Q: The target is the toluene tolerance protein from Pseudomonadota: MALPLGAAAQQASGTVPGPAPQELIEESAQAMLEALDADREAYQKDAAKVRALVDRVLLPHFDTDYSAMLVLGKHWRTASPEQRKRFVEAFYQSLLSKYGAALASFTGENLTMLPFRGDLASGRATVRTEVTTSDGTRVPVNYSMRATQDGWKAWDVTIEGISYVKNFRTDFGAEIDQRGLDAVIERLESESGAAGEAGDAAAG

The starting binder is this nanobody: QLQLVESGGGLVQAGGSMRLSCAASRNILFFAVGWHRQAPGKQRELVAKIFFLFNTYADSVKGRFTISRDNTKNTVYLQMNSLKVEDTAVYYCAATNMAASEEYWGQGTQVTVSS

Predicted complex (target, then binder):
Amino acid sequence: MALPLGAAAQQASGTVPGPAPQELIEESAQAMLEALDADREAYQKDAAKVRALVDRVLLPHFDTDYSAMLVLGKHWRTASPEQRKRFVEAFYQSLLSKYGAALASFTGENLTMLPFRGDLASGRATVRTEVTTSDGTRVPVNYSMRATQDGWKAWDVTIEGISYVKNFRTDFGAEIDQRGLDAVIERLESESGAAGEAGDAAAG
Amino acid sequence: QLQLVESGGGLVQAGGSMRLSCAASRNILFFAVGWHRQAPGKQRELVAKIFFLFNTYADSVKGRFTISRDNTKNTVYLQMNSLKVEDTAVYYCAATNMAASEEYWGQGTQVTVSS
Repeated sequence: MALPLGAAAQQASGTVPGPAPQELIEESAQAMLEALDADREAYQKDAAKVRALVDRVLLPHFDTDYSAMLVLGKHWRTASPEQRKRFVEAFYQSLLSKYGAALASFTGENLTMLPFRGDLASGRATVRTEVTTSDGTRVPVNYSMRATQDGWKAWDVTIEGISYVKNFRTDFGAEIDQRGLDAVIERLESESGAAGEAGDAAAG
Repeated sequence: QLQLVESGGGLVQAGGSMRLSCAASRNILFFAVGWHRQAPGKQRELVAKIFFLFNTYADSVKGRFTISRDNTKNTVYLQMNSLKVEDTAVYYCAATNMAASEEYWGQGTQVTVSS
């Protein structure tokens, strides 16, 4: 008889700190819902409040450096350490400033965890979920996970077969080829400051 | 790099319904796509926005308007129900993502709600 999935998950949990990938995604979604439900209108009106929530709840479990490296692709290798640091920071802050109010509408109803398939001992995993929209459409949302010294972390999200990393690599690659990496970083930093300037923290 | 074309506007009586379409020249899943409107003599205002699976609405239209997306057609819709004369405006589709230096805008479509 093949080893049960539970035994494989326990073995991988014993070598990587923190929850297994599927538990991690489920717990993170629940933590977001609990925070949002406590003061939903405030989050919908304040992008800085959403950013602080994401920084606390989601980003510790997302491999932002690894994901940003893959988004930059060939341009990562020629980027200085300072450019890399600035891009990672500006990229995620610009995402939140542009899309924060929509993210604050997350209700978590209709999120379904699908059965895990794979081998956690490999240090890579895909967590499969579905989100059911209000019109009954089932949308697959998959998280690409990797084991790190600090636990399992997500580094990509694939929605309806479209990878976040691949999509932005194409678009940022084109912009960088046209305008240069510094110009793109400066644009992202400006958008994060201007669009998210609800708070005084960005004024420093 | 991204072209947006609105359609579906026209004349409708108060209490009626209308659906606007915003057709995009490429896949827009990771774009934030919004409907804006500008009434005569008024500032342009955001009406509804969709990003990924999340929707937001202006208070004035909440419960009456529904934004949705069909990725197989690269199209975002605005279903407008229980229309009021106050909803009369030019409606614009706008989209942006992380790699865009500015928002992409359609040409607009007129919606006129008669009493």

A: All structures and outcomes here are computed predictions, not measurements.

Q: The first design makes two binder replacements, N to Y at position 55 and N to V at position 97. Is predicted binding up, down or flat?

A: Down, so the start remains the running best. Binder N55, in CDR2, makes a backbone hydrogen bond to target S105. Binder N97, in CDR3, touches target F168 and hydrogen-bonds to D171, with a backbone bond to K98. The variant cannot be placed reliably, and neither replacement can be blamed alone.

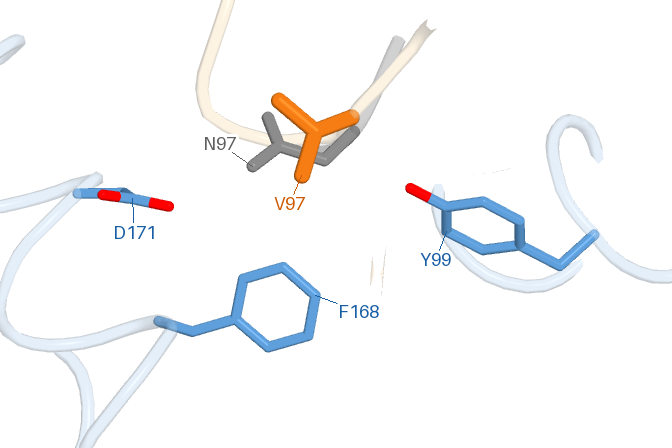
N to V at position 97, with the old side chain gray, the new one orange, and target Y99, F168 and D171 blue. Each close-up shows one of several predicted models, with close polar atoms joined by dashes; a bond that most other predictions lack is treated as absent in the text.

Q: Does F to L at position 54 improve recognition of the target?

A: No, predicted recognition is about the same, and F54 stays. This CDR2 ring rests against target A102, L103 and F106, whereas leucine meets A101 and A102. Binder M98 also loses touch with target Y99. The smaller hydrophobic side chain seems adequate here.

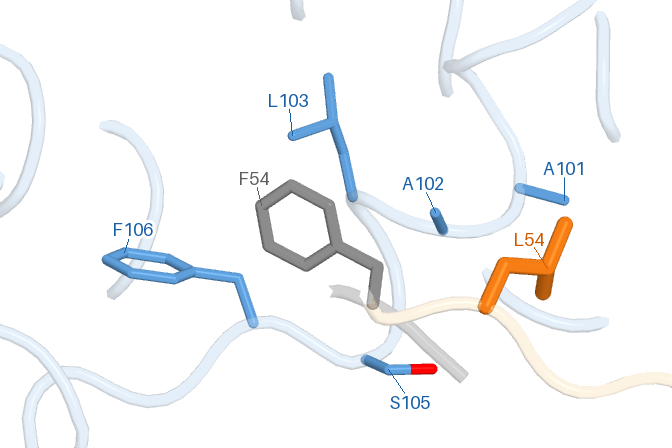
F to L at position 54, beside target A101, A102, L103, S105 and F106.

Q: Does S to N at position 101 weaken or strengthen binding?

A: Neither; modelled binding is steady, so serine stays. In CDR3, it only grazes target E175, R179, R187 and E191. Asparagine leans on R187 and hydrogen-bonds to it, without evident benefit.

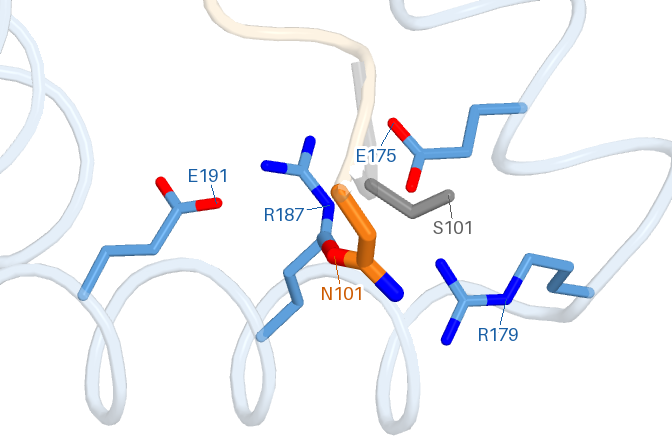
S to N at position 101, near target E175, R179, R187 and E191.

Q: What does N to D at position 97 do to affinity?

A: It reduces predicted affinity and is dropped. The variant has no dependable placement, but aspartate lacks asparagine's side-chain hydrogen-bond donor and would put a negative charge beside target D171, which plausibly repels it.

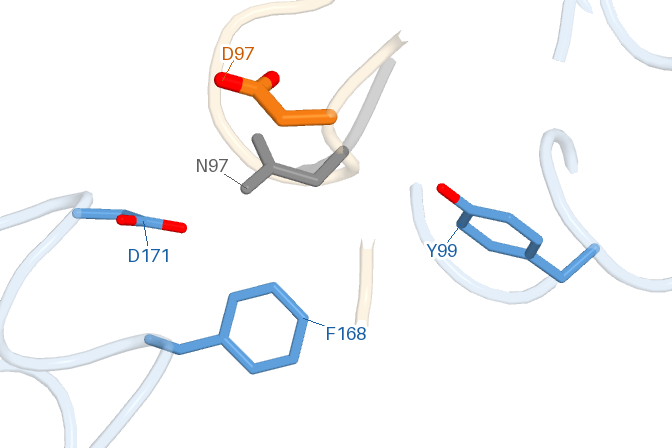
N to D at position 97, with target Y99, F168 and D171.

Q: What happens when the binder carries M to G at position 98?

A: Binding is expected to deteriorate, so methionine stays. This CDR3 residue nestles among target F91, S94, L95, Y99, F168 and F172, with a backbone hydrogen bond to R187. Glycine's contacts are uncertain, but it probably leaves that largely hydrophobic pocket empty and loosens the loop.

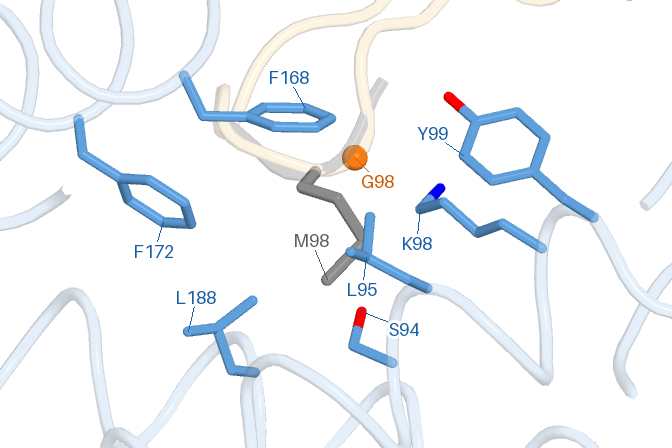
M to G at position 98, among target residues including L95, Y99, F168 and F172.

Q: Up, down or flat for N to K at position 97 with M to D at position 98?

A: Predicted binding is far down, and the start remains the running best. No trustworthy arrangement emerges. Burying aspartate in methionine's pocket would be costly, and lysine may not reproduce asparagine's bond to target D171, but their effects cannot be separated.

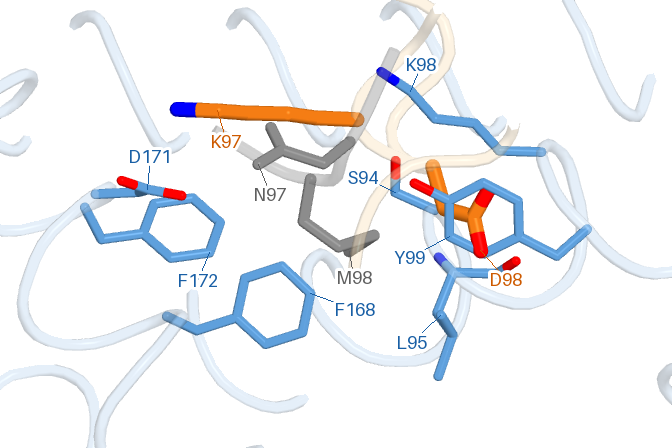
N to K at position 97 and M to D at position 98, laid onto the earlier design's pose near target L95, Y99, F168, D171 and F172.

Q: Does F to Y at position 30 with N to Q at position 55 improve recognition?

A: No, computed recognition hardly moves, and neither is kept. In CDR1, tyrosine retains phenylalanine's contacts with target I159, I162, S163, Y164, N167 and F168, adding hydrogen bonds to the backbone of V157, I162 and Y164. Binder Q55 loses the bond to target S105 and only skims S134, while binder A100 loses its bond to target R187. Gains and losses may cancel.

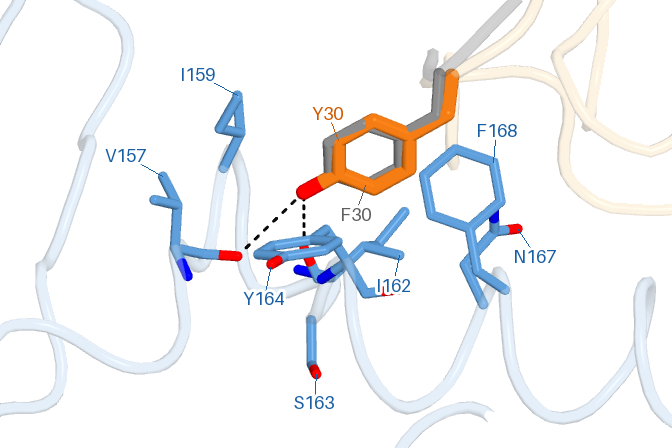
F to Y at position 30, with target residues including V157, I162, Y164 and F168.

Q: Does A to T at position 100 weaken or strengthen binding?

A: It greatly strengthens predicted binding, and this design becomes the running best. Alanine, in CDR3, makes a backbone hydrogen bond to target R187; threonine instead lies against the helical target residues D171 and E175. A somewhat larger, uncharged polar group may suit that acidic surface.

Other contacts shift too. Binder R26 gains a hydrogen bond to target N167, binder M98 a backbone bond to target K98, and binder A99 contact with target F168. Binder N55 and N97 lose their backbone bonds, and M98 leaves target F91.

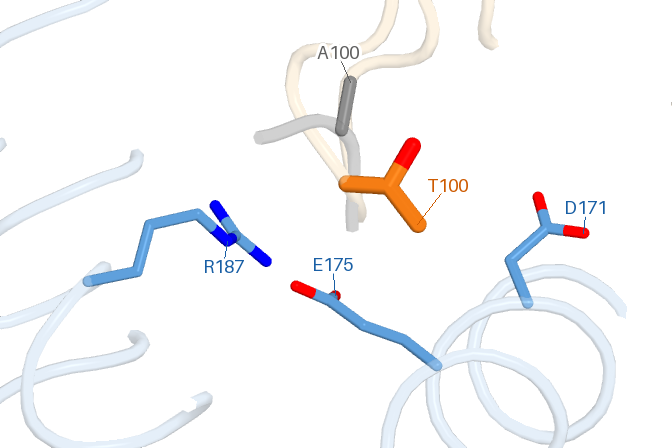
A to T at position 100, beside target D171, E175 and R187.

Q: What does T to D at position 100 do to affinity?

A: It sharply reduces predicted affinity, so threonine stays. Aspartate still touches target E175 but loses D171, which binder A99 now meets. Repulsion from these acidic residues is the likely cause, a penalty neither alanine nor threonine would pay.

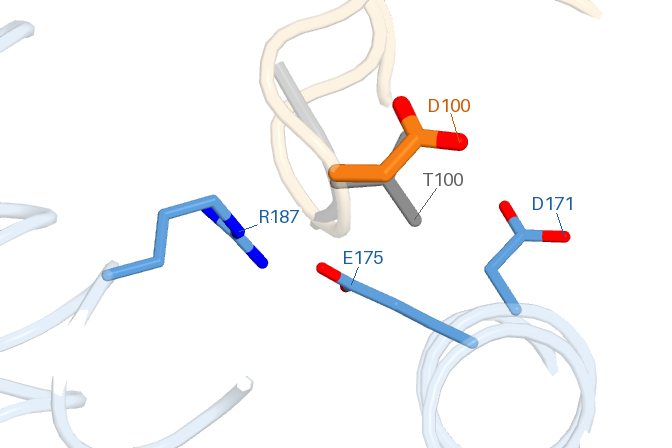
T to D at position 100, beside target D171, E175 and R187.

Q: What happens with F to T at position 54 and A to V at position 99?

A: Binding is expected to stay level, and neither is kept. Binder F54 touches target S105 and F106 in the running best; threonine instead contacts A102 and hydrogen-bonds to its backbone. Valine keeps alanine's contacts with target F168, F172 and R187 and adds D171. Meanwhile, binder F30 loses target I162 and S163, and binder L53 loses target V139, perhaps offsetting any gain.

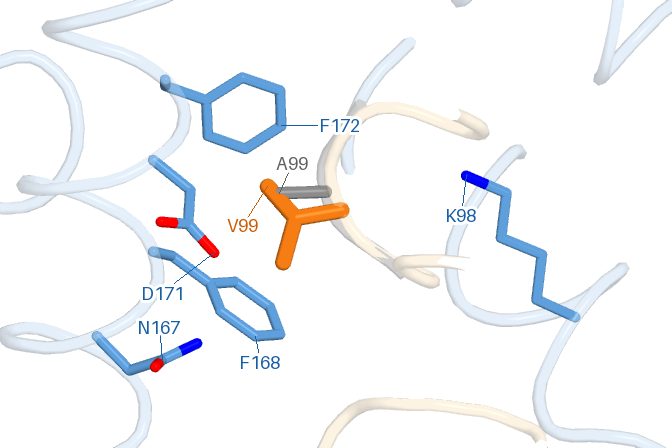
A to V at position 99, with target K98, N167, F168, D171 and F172.

Q: Up, down or flat for L to Y at position 53 with T to Y at position 56?

A: Down in the prediction, so both CDR2 replacements are dropped. Leucine sits against target V131 and V139, while tyrosine meets T133 and V139 and hydrogen-bonds to E160. Binder F30 loses target S163, and binder F54 loses target F106. The bulkier ring at 53 may fit the valine patch less well. Position 56 makes no lasting contact either way, but could matter indirectly.

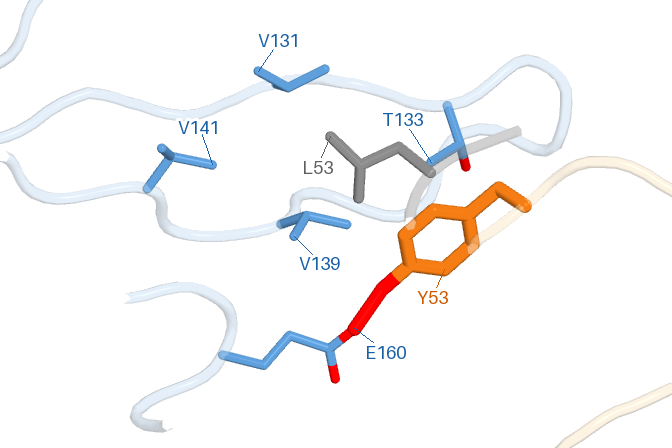
L to Y at position 53, near target V131, T133, V139, V141 and E160.

Q: Does R to Q at position 26 with F to I at position 30 improve recognition?

A: Yes, predicted recognition improves, and both CDR1 replacements enter the running best. Glutamine has no stable contact, giving up arginine's salt bridge to target D171 and hydrogen bond to N167. Isoleucine keeps target Y164, N167 and F168, leaves I159, I162 and S163, and reaches D171.

Binder L29 gains packing and a backbone bond with target Y164, and binder F52 reaches target V157, though binder L53 loses target V139. The smaller isoleucine may let its neighbours settle closer, but neither replacement is tested alone.

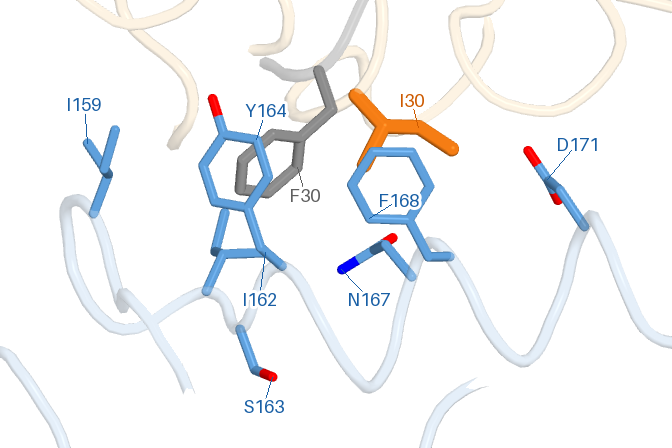
F to I at position 30, with target residues including I162, Y164, N167, F168 and D171.

Q: Does Q to R at position 26 with F to L at position 54 weaken or strengthen binding?

A: It strengthens modelled binding, giving a new running best. Arginine restores the salt bridge to target D171 that glutamine lacks. Leucine keeps target A102 and L103 but loses F106. The salt bridge is a plausible explanation, since leucine alone changes little in the starting design, but here the gain belongs to the pair.

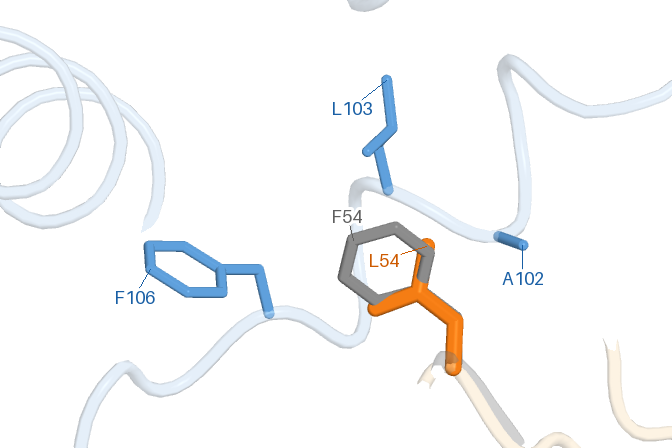
F to L at position 54, beside target A102, L103 and F106.

Q: What does F to W at position 51 do to affinity?

A: It leaves predicted affinity about the same and is not kept. Either ring at this CDR2 position rests on target Y99. Tryptophan also reaches L103, to no apparent advantage.

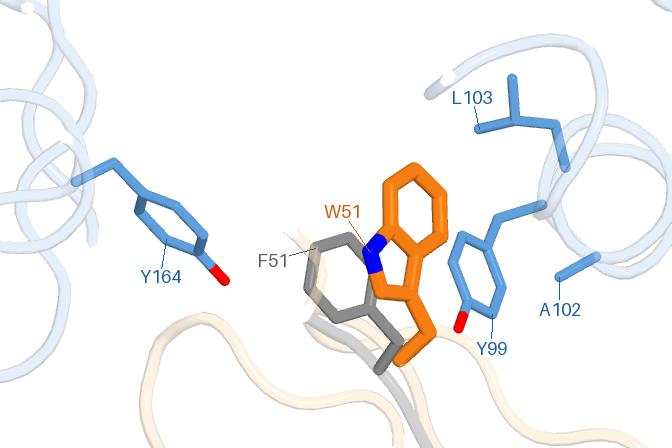
F to W at position 51, with target Y99, A102, L103 and Y164.

Q: What happens with F to S at position 51?

A: Binding is expected to hold level, so phenylalanine stays. Serine still touches target Y99. Binder T66 gains contact with target D135, while binder T56 loses target A102 and binder M98 loses target F168. Size seems to matter little at position 51.

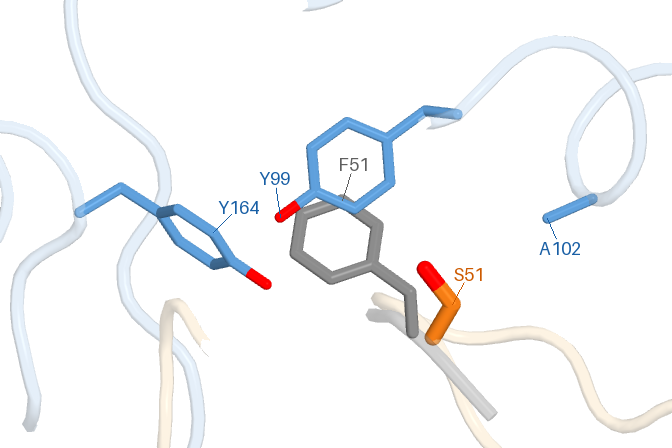
F to S at position 51, with target Y99, A102 and Y164.

Q: Which design ranks best overall?

A: The one with F to I at position 30, F to L at position 54 and A to T at position 100. It is predicted to bind far better than the start, with a confidently modelled interface: QLQLVESGGGLVQAGGSMRLSCAASRNILIFAVGWHRQAPGKQRELVAKIFFLLNTYADSVKGRFTISRDNTKNTVYLQMNSLKVEDTAVYYCAATNMATSEEYWGQGTQVTVSS

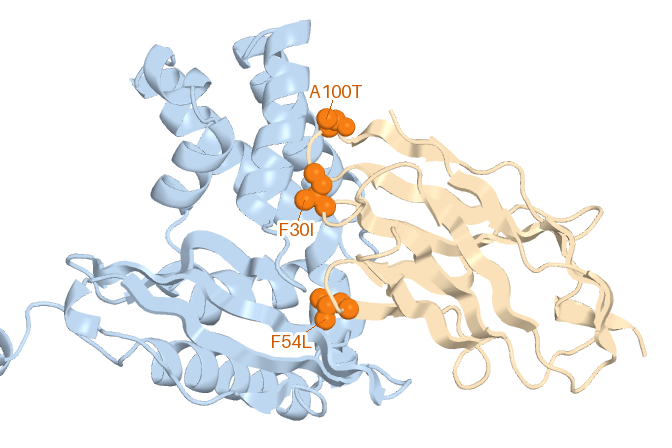
The whole final complex, with the target pale blue, the binder pale orange, and side chains that differ from the start as orange spheres.

Q: What does this target want from a binder?

A: The predictions favor a CDR3 that combines hydrophobic packing with neutral polar contacts. Binder M98 lies against target Y99 and F168, binder N97 hydrogen-bonds to target D171, and binder T100, the clearest single gain, sits beside target E175.

In CDR1, they favor a positive R26 facing target D171, together with hydrophobic L29 and I30 around target Y164. In CDR2, nonpolar F52 and L53 cover the target's strand residues V131, V157 and I159. Binder positions 51, 54, 99 and 101 appear more tolerant.

They disfavor removing the side chain at 98 and, less certainly, charging it or placing tyrosines at 53 and 56. The clearest thing to avoid is a negative charge at 97 or 100, next to the target's acidic D171 and E175.